Biochemist: The target is a metallopeptidase family protein from the Microgenomates group: MTLREFEQLVAEALDSIPPEFRKLMDNVEVVVEVWPNPSNPHLFGLYHGVPQTKRTNYHSVLPDKISIFAGPIVMAYGDNPEVIKEQVRNTVLHEVGHHFGMSDEEIRRAEK

The starting binder is a nanobody: QVQLVESGGGLVQAGGSLRLSCAASGFTISTADSGWYRQAPGKEREFVAAIIGREGNTYYADSVKGRFTISRDNAKNTVYLQMNSLKPEDTAVYYCAVLRYTTVDDIEFYLYWGQGTQVTVSS

Folding the sequences together gives this model.
Amino acid sequence: MTLREFEQLVAEALDSIPPEFRKLMDNVEVVVEVWPNPSNPHLFGLYHGVPQTKRTNYHSVLPDKISIFAGPIVMAYGDNPEVIKEQVRNTVLHEVGHHFGMSDEEIRRAEK
Amino acid sequence: QVQLVESGGGLVQAGGSLRLSCAASGFTISTADSGWYRQAPGKEREFVAAIIGREGNTYYADSVKGRFTISRDNAKNTVYLQMNSLKPEDTAVYYCAVLRYTTVDDIEFYLYWGQGTQVTVSS
């Protein structure tokens, strides 16, 4: 599969994100990268930004960023489009949920 | 034609060591991203370790950090997994995986798997 095809699958996975999570993502940009920096402990995705639970600036115009790493996901799960979309969705839910202080159990319920 | 051939699996007692090899042909391993995955009976395949890019940056699953080491020998076109302090829960079929990609007009990913090698750790 191409990186362009992977990016399309990411867009489709984001459309399936539950509304309560999409609302939290109103000012979050999702980008696709091939591999993470080696110092990064997250293999599939990484949230960049100030945690929303600590943000007091209601005039922030700069989006937070979530990176989705194509290389690790394709190596872990193969190139099946439906599997990739499911794993991207789960990655986004986990990164956003942890950023906003949700427990692993709360995030898992949203994955359904 | 790309081929990956794993070897080095076998039966070992808990606390023992094994070294897995993945010999690659049909491409140059230093230009690809390589990893090891494992699948225990009745479980999903899980990530174990990866060695990425020309610099050879390494990544490990939490369950194997400090015990397993991924490496490669570019002269032999081979990726290794050194497994120390083995536990019964490490029992699985271990698969070598390689991700190749090009950058002509767009990045294209080509994923290859070996056939797997059995590792059995007895208590």
């Amino acid at each position: 599969m191409t990186l362009r095809e992977f990016e399309q699958l990411v867009a489709e996975a984001l459309d399936s994100i539950p509304p309560e999570f999409r609302k939290l993502m109103d000012n979050v940009e999702v980008v696709v990268e091939v591999w993470p920096n080696p110092s990064n402990p997250h293999l599939f995705g990484l949230y960049h930004g100030v945690p929303q639970t600590k943000r007091t600036n209601y005039h922030s115009v700069l989006p937070d960023k979530i990176s989705i790493f194509a290389g690790p996901i394709v190596m872990a799960y193969g190139d099946n489009p439906e599997v990739i979309k499911e794993q991207v969705r789960n990655t986004v839910l986990h990164e956003v949920g942890h950023h906003f202080g949700m427990s692993d159990e709360e995030i898992r319920r949203a994955e359904k | 034609q790309v081929q990956l051939v794993e070897s080095g699996g076998g039966l070992v007692q808990a606390g023992g060591s094994l070294r897995l090899s993945c010999a690659a042909s049909g491409f140059t391993i230093s230009t690809a991203d390589s990893g090891w995955y494992r699948q225990a009976p009745g479980k999903e395949r899980e990530f174990v370790a990866a060695i990425i890019g020309r610099e050879g940056n390494t990544y490990y699953a939490d369950s194997v950090k400090g015990r397993f080491t991924i490496s490669r020998d570019n002269a032999k076109n081979t990726v290794y997994l050194q497994m120390n302090s083995l536990k019964p829960e490490d029992t699985a079929v271990y698969y070598c995986a390689v991700l190749r990609y090009t950058t002509v007009d767009d990045i294209e990913f080509y994923l290859y798997w070996g056939q797997g090698t059995q590792v059995t750790v007895s208590s």

Which site are we discussing?

Structural biologist: Numbering each chain sequentially, without an antibody scheme, it includes the target's N-terminal M1 to R4, a loop spanning V34 to L43, and a helix from A70 to Y77. The starting nanobody has no reliable placement on it. All structures and binding outcomes here are computed predictions, not measurements.

Biochemist: I'm curious whether I52N, in CDR2, holds the target more firmly than the starting design does.

Structural biologist: No, less firmly, by prediction. A hydrophobic side chain becomes a polar amide, but neither version docks clearly enough to explain the loss.

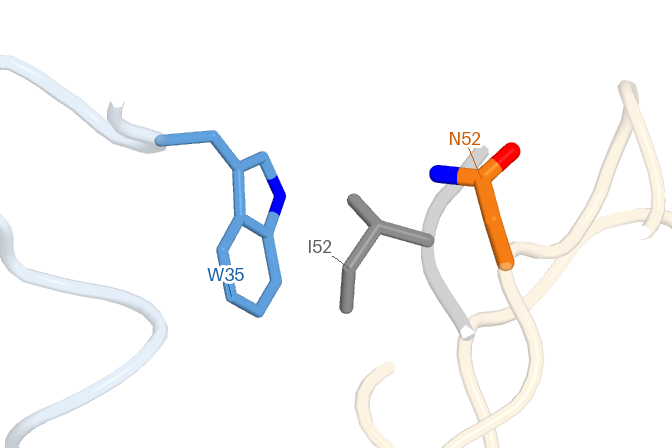
I52N near target W35, with the old side chain gray, the new one orange and target residues blue. These views use one predicted model apiece and draw its polar contacts as dashes; the text goes by what most predictions agree on, which may be fewer bonds.

Biochemist: Would I regret ordering G35W/I52W/Y101I/D106I?

Structural biologist: Probably; predicted binding gets worse. This alters all three CDRs and adds two bulky rings, without producing a dependable pose.

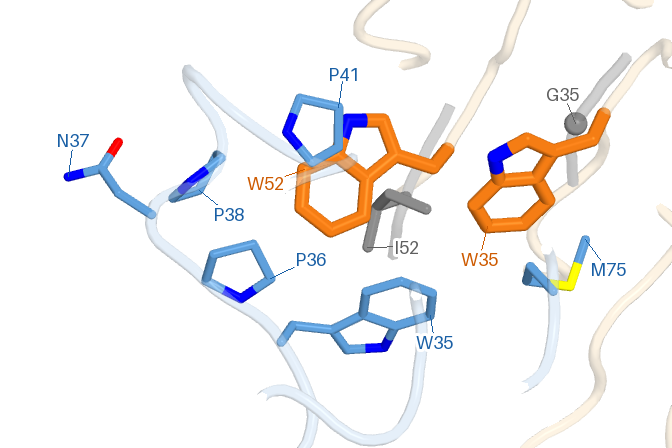
I52W and G35W with target W35, P36, P38 and M75.

Biochemist: I'm worried G35F might wreck binding. Should I be?

Structural biologist: Yes, binding is predicted to worsen. A ring may be too bulky for this CDR1 position, though there are no trustworthy contacts to check. The starting design stays.

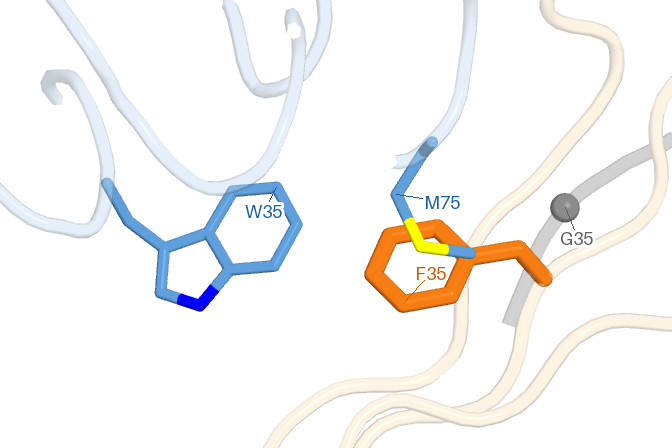
G35F with target W35 and M75.

Biochemist: Does L111R, in CDR3, give a firmer hold?

Structural biologist: Yes, a far firmer predicted hold, and a credible pose appears. R111 lies against target V74, M75 and G78 and hydrogen-bonds to the backbone of target M75 and A76. Arginine plausibly suits this helix end: its long stem covers hydrophobic surface while its tip reaches exposed carbonyls. This becomes the best design so far.

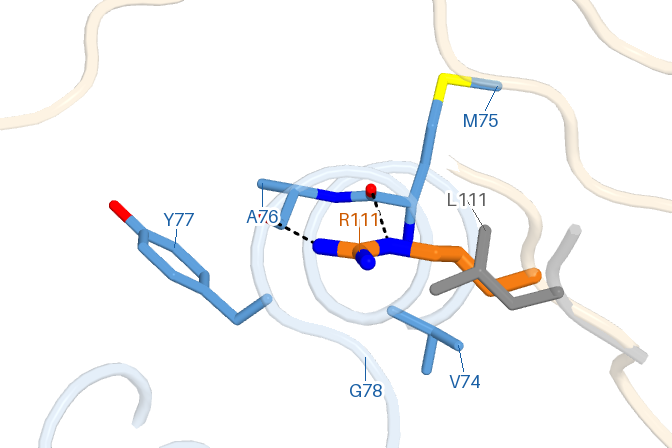
L111R with target V74 through G78.

Biochemist: Would I regret adding I52T/Y101R/I107L/F109L?

Structural biologist: No, predicted binding improves, and all four are kept. T52 retains the contact with target W35, while R101 grazes target V34 and W35, where tyrosine had no steady partner. L107 and L109 preserve backbone hydrogen bonds with target L3 and M1, respectively. L109 still meets target A70 and V74 but gives up L3 and V34. Binder R45 and W113 also lose contacts with target A76, and binder Y59 with target N37. The contacts don't readily explain the gain, and no single change can take credit.

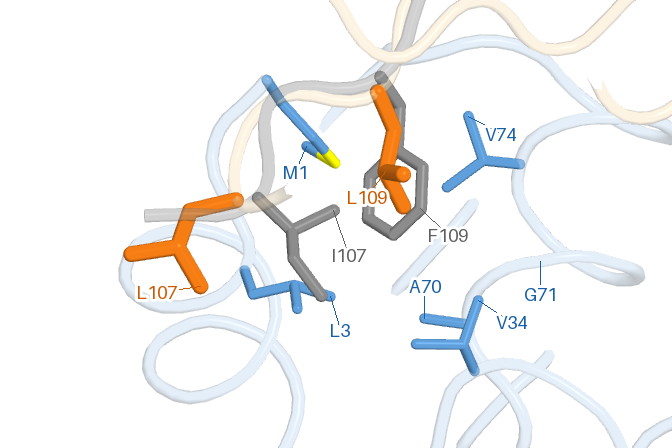
F109L and I107L with target M1, L3, V34, A70 and V74.

Biochemist: Should I worry about A50F/Y59Q/L99N/R101K?

Structural biologist: Yes, predicted binding falls sharply and the pose becomes uncertain. Binder A50 and Y59 had rested against target W35, and binder L99 against target G71 and V74. Crowding at 50 or lost hydrophobic surface at 59 and 99 could each contribute.

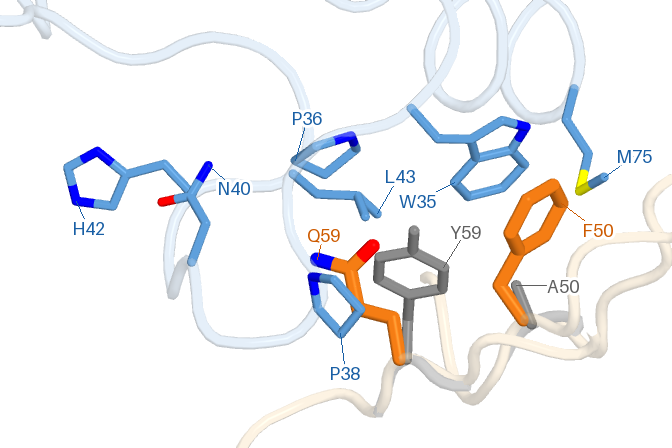
Y59Q and A50F laid onto the earlier pose, with target W35, P36, P38 and L43.

Biochemist: Does D33Y bind more firmly than the best design so far?

Structural biologist: No, far less firmly in the prediction, with no clear placement. D33, in CDR1, both touches and hydrogen-bonds to target W35. Tyrosine probably cannot reproduce the short carboxylate's geometry.

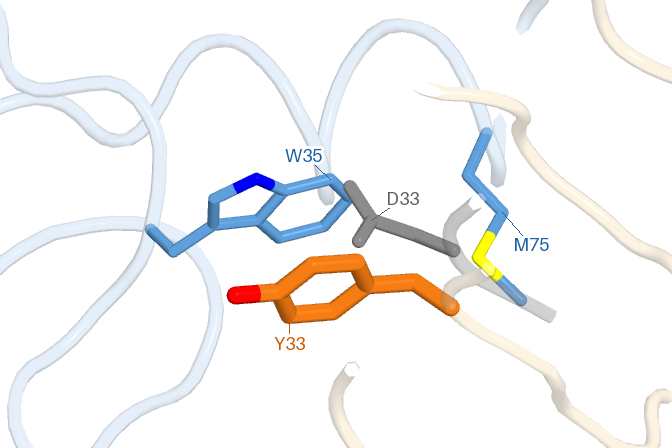
D33Y with target W35 and M75.

Biochemist: Is L107M an order I'd regret?

Structural biologist: Not really; predicted binding is about unchanged. Methionine touches target V34 in place of leucine's packing and backbone hydrogen bond with target L3. The trade may roughly balance, and L107 stays.

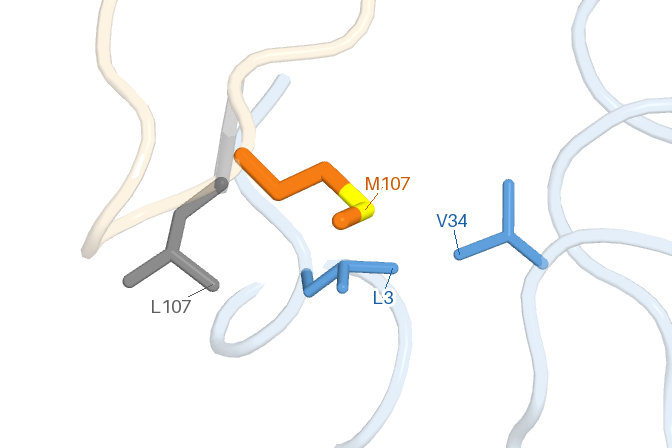
L107M with target L3 and V34.

Biochemist: Could S34K/L99F/R101Y/E108I wreck binding?

Structural biologist: Yes, it is predicted to be much worse, without a settled pose. Previously, binder S34 brushed target M75, binder L99 sat on the target helix, binder R101 skimmed the target loop, and binder E108 met target T2. Larger residues at 34 and 99 might crowd the helix, but the four effects can't be separated.

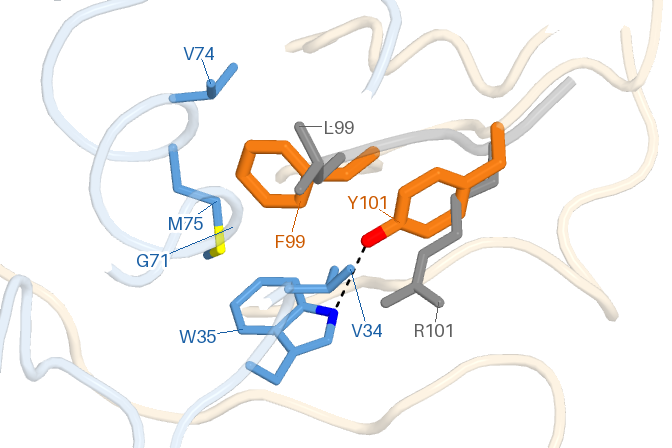
L99F and R101Y with target V34, W35, G71, V74 and M75.

Biochemist: I'd like your view on whether Y59L tightens the hold.

Structural biologist: No, the predicted hold is far weaker and the docking unreliable. Y59, in CDR2, spreads across target W35, P36, P38 and L43 and hydrogen-bonds to the backbone of P36. Leucine lacks both ring and hydroxyl, so hydrophobicity alone seems insufficient.

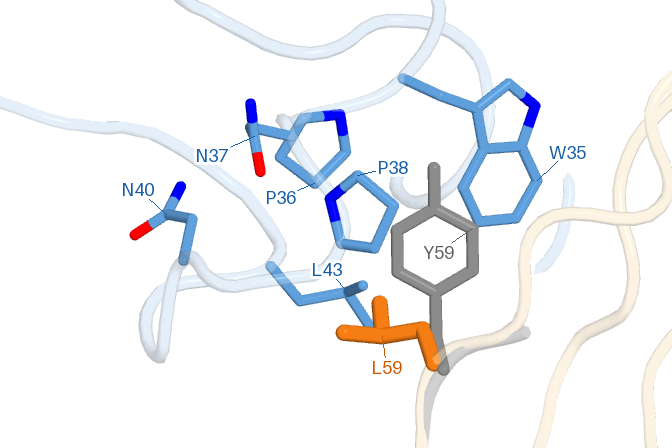
Y59L laid onto the earlier pose, with target W35, P36, P38 and L43.

Biochemist: Would I be sorry I ordered R101V?

Structural biologist: Probably; modelled binding gets worse. Valine loses arginine's light touch on target V34 and W35. Reach or charge may matter, though such faint contacts are a thin explanation.

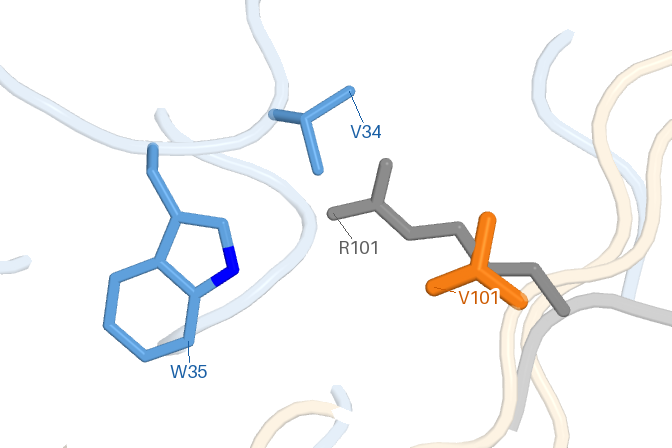
R101V with target V34 and W35.

Biochemist: Should T102V worry me?

Structural biologist: No, it is expected to enhance binding, and it is carried forward. Neither residue steadily touches the target, so contacts don't explain it. An effect on CDR3's shape is one possibility.

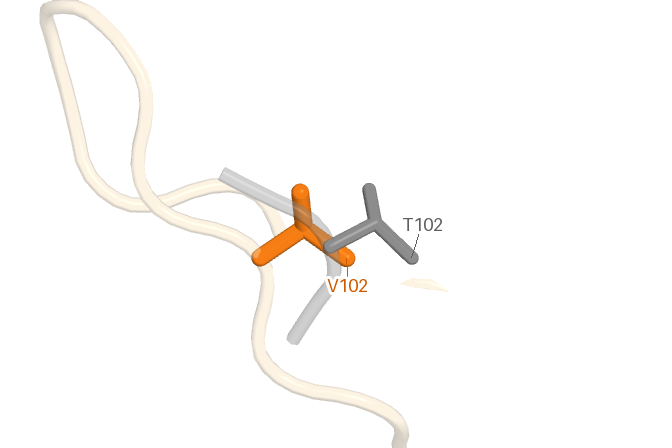
T102V, with no target residue close enough to draw.

Biochemist: Does D33V/G35A/T52I/Y59R grip more firmly?

Structural biologist: No, less firmly, as modelled, and in a different pose. Binder positions 33, 52 and 59 leave target W35. Now V33 meets target F21 and F100, A35 meets target F21, and I52 meets target F100. R59 lies against target L24, hydrogen-bonds to its backbone and forms a salt bridge with target D26. Plausible new contacts need not make a better interface.

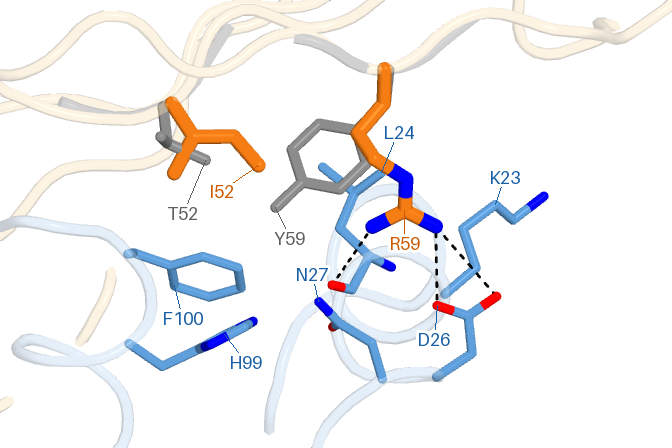
Y59R and T52I, with the old binder laid onto the new pose, beside target L24, D26 and F100.

Biochemist: Would I regret N57W?

Structural biologist: Not really; computed binding is about the same. Either side chain rests on target P38, so the larger ring apparently adds little. N57 stays.

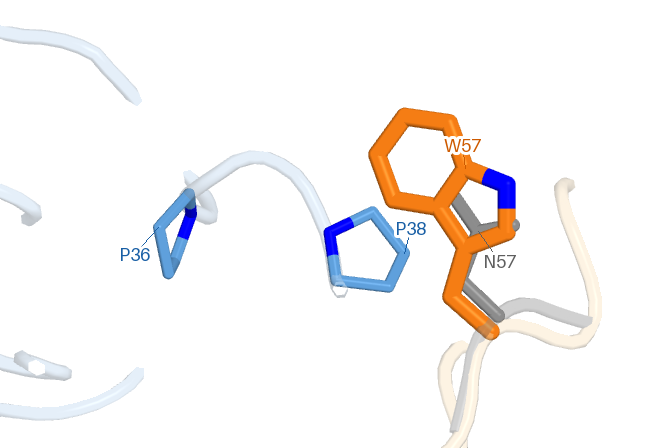
N57W with target P36 and P38.

Biochemist: I'm uneasy about V98T. Should I be?

Structural biologist: No, it seems to leave predicted binding alone. These similarly shaped residues both only brush target M75, which may explain the tolerance. V98 stays.

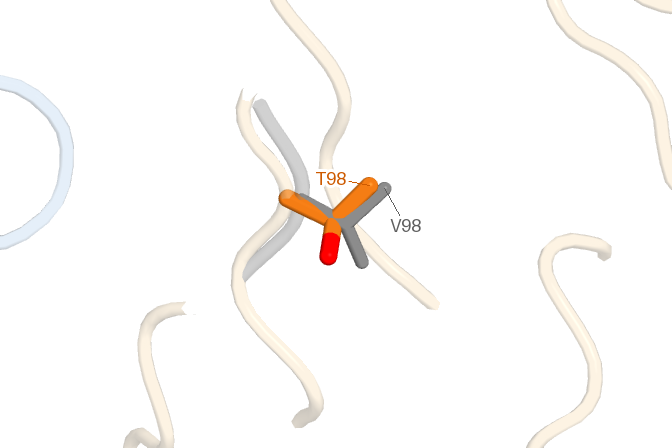
V98T, with no target residue close enough to draw.

Biochemist: Does T52L leave the target more firmly bound?

Structural biologist: No, far less firmly, by prediction. Leucine still touches target W35, but its surroundings shift. Binder A50 loses target W35, binder N57 loses target P38, and binder F47 moves from target L43 to H42. Binder Y59 gains target P41, and binder L99 gains target W35. Threonine and the original isoleucine both branch near the backbone, so leucine's different shape may disturb the fit.

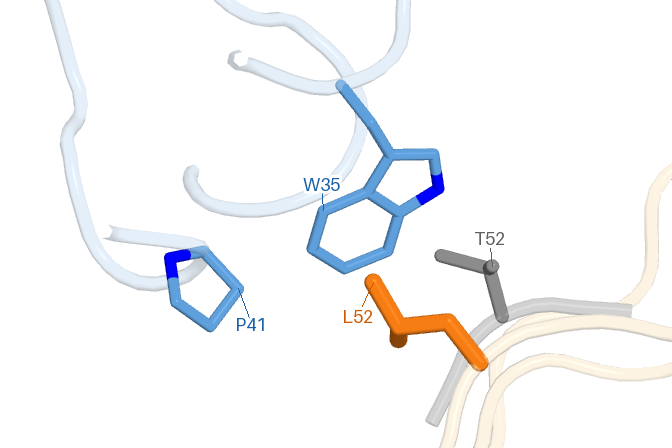
T52L with target W35 and P41.

Biochemist: Is R111K something I'd regret ordering?

Structural biologist: Probably; predicted binding gets much worse, and no reliable pose remains. R111 had covered target V74 and M75 and hydrogen-bonded to the M75 backbone. Lysine keeps the charge and leucine offered hydrophobic bulk, yet both fare poorly, suggesting that arginine's reach and flat, hydrogen-bonding tip matter.

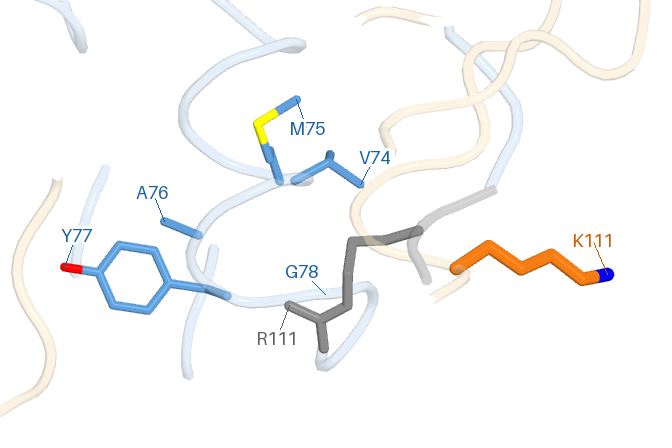
R111K laid onto the earlier pose, with target V74 through G78.

Biochemist: Which candidate is best overall?

Structural biologist: The one carrying I52T/Y101R/T102V/I107L/F109L/L111R: QVQLVESGGGLVQAGGSLRLSCAASGFTISTADSGWYRQAPGKEREFVAAITGREGNTYYADSVKGRFTISRDNAKNTVYLQMNSLKPEDTAVYYCAVLRRVTVDDLELYRYWGQGTQVTVSS

Its predicted binding is far better than the start's, with moderate confidence in the interface.

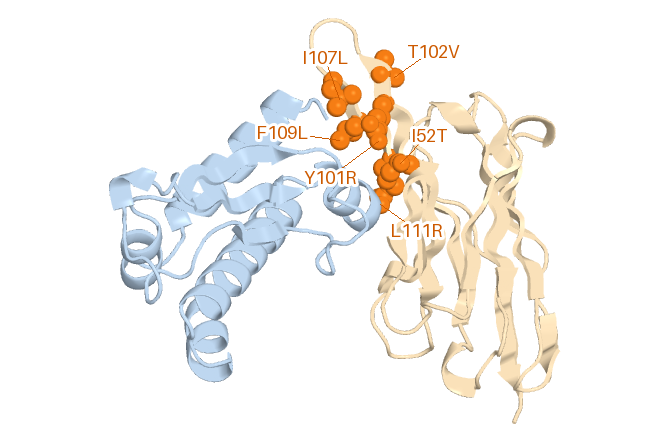
The whole final complex, target pale blue and binder pale orange, with side chains that differ from the start as orange spheres.

Biochemist: So what does this target want from a binder?

Structural biologist: At the target helix, the predictions favor binder R111 against target V74 and M75, supported by the hydrophobic surfaces of binder Y37, A97, L99 and L109. Around target W35, they favor a short hydrogen-bonding aspartate at binder position 33, compact residues at 50 and 52, and tyrosine's ring and hydroxyl at 59. At the target's N-terminus, binder L107 and L109 pair backbone to backbone, while binder D106 hydrogen-bonds to the backbone of target R4. Binder R101 and V102 are favored for less clear reasons.

The predictions argue against a bulky ring at binder position 33 or 35, leucine at 52 or 59, and even the seemingly conservative lysine at 111.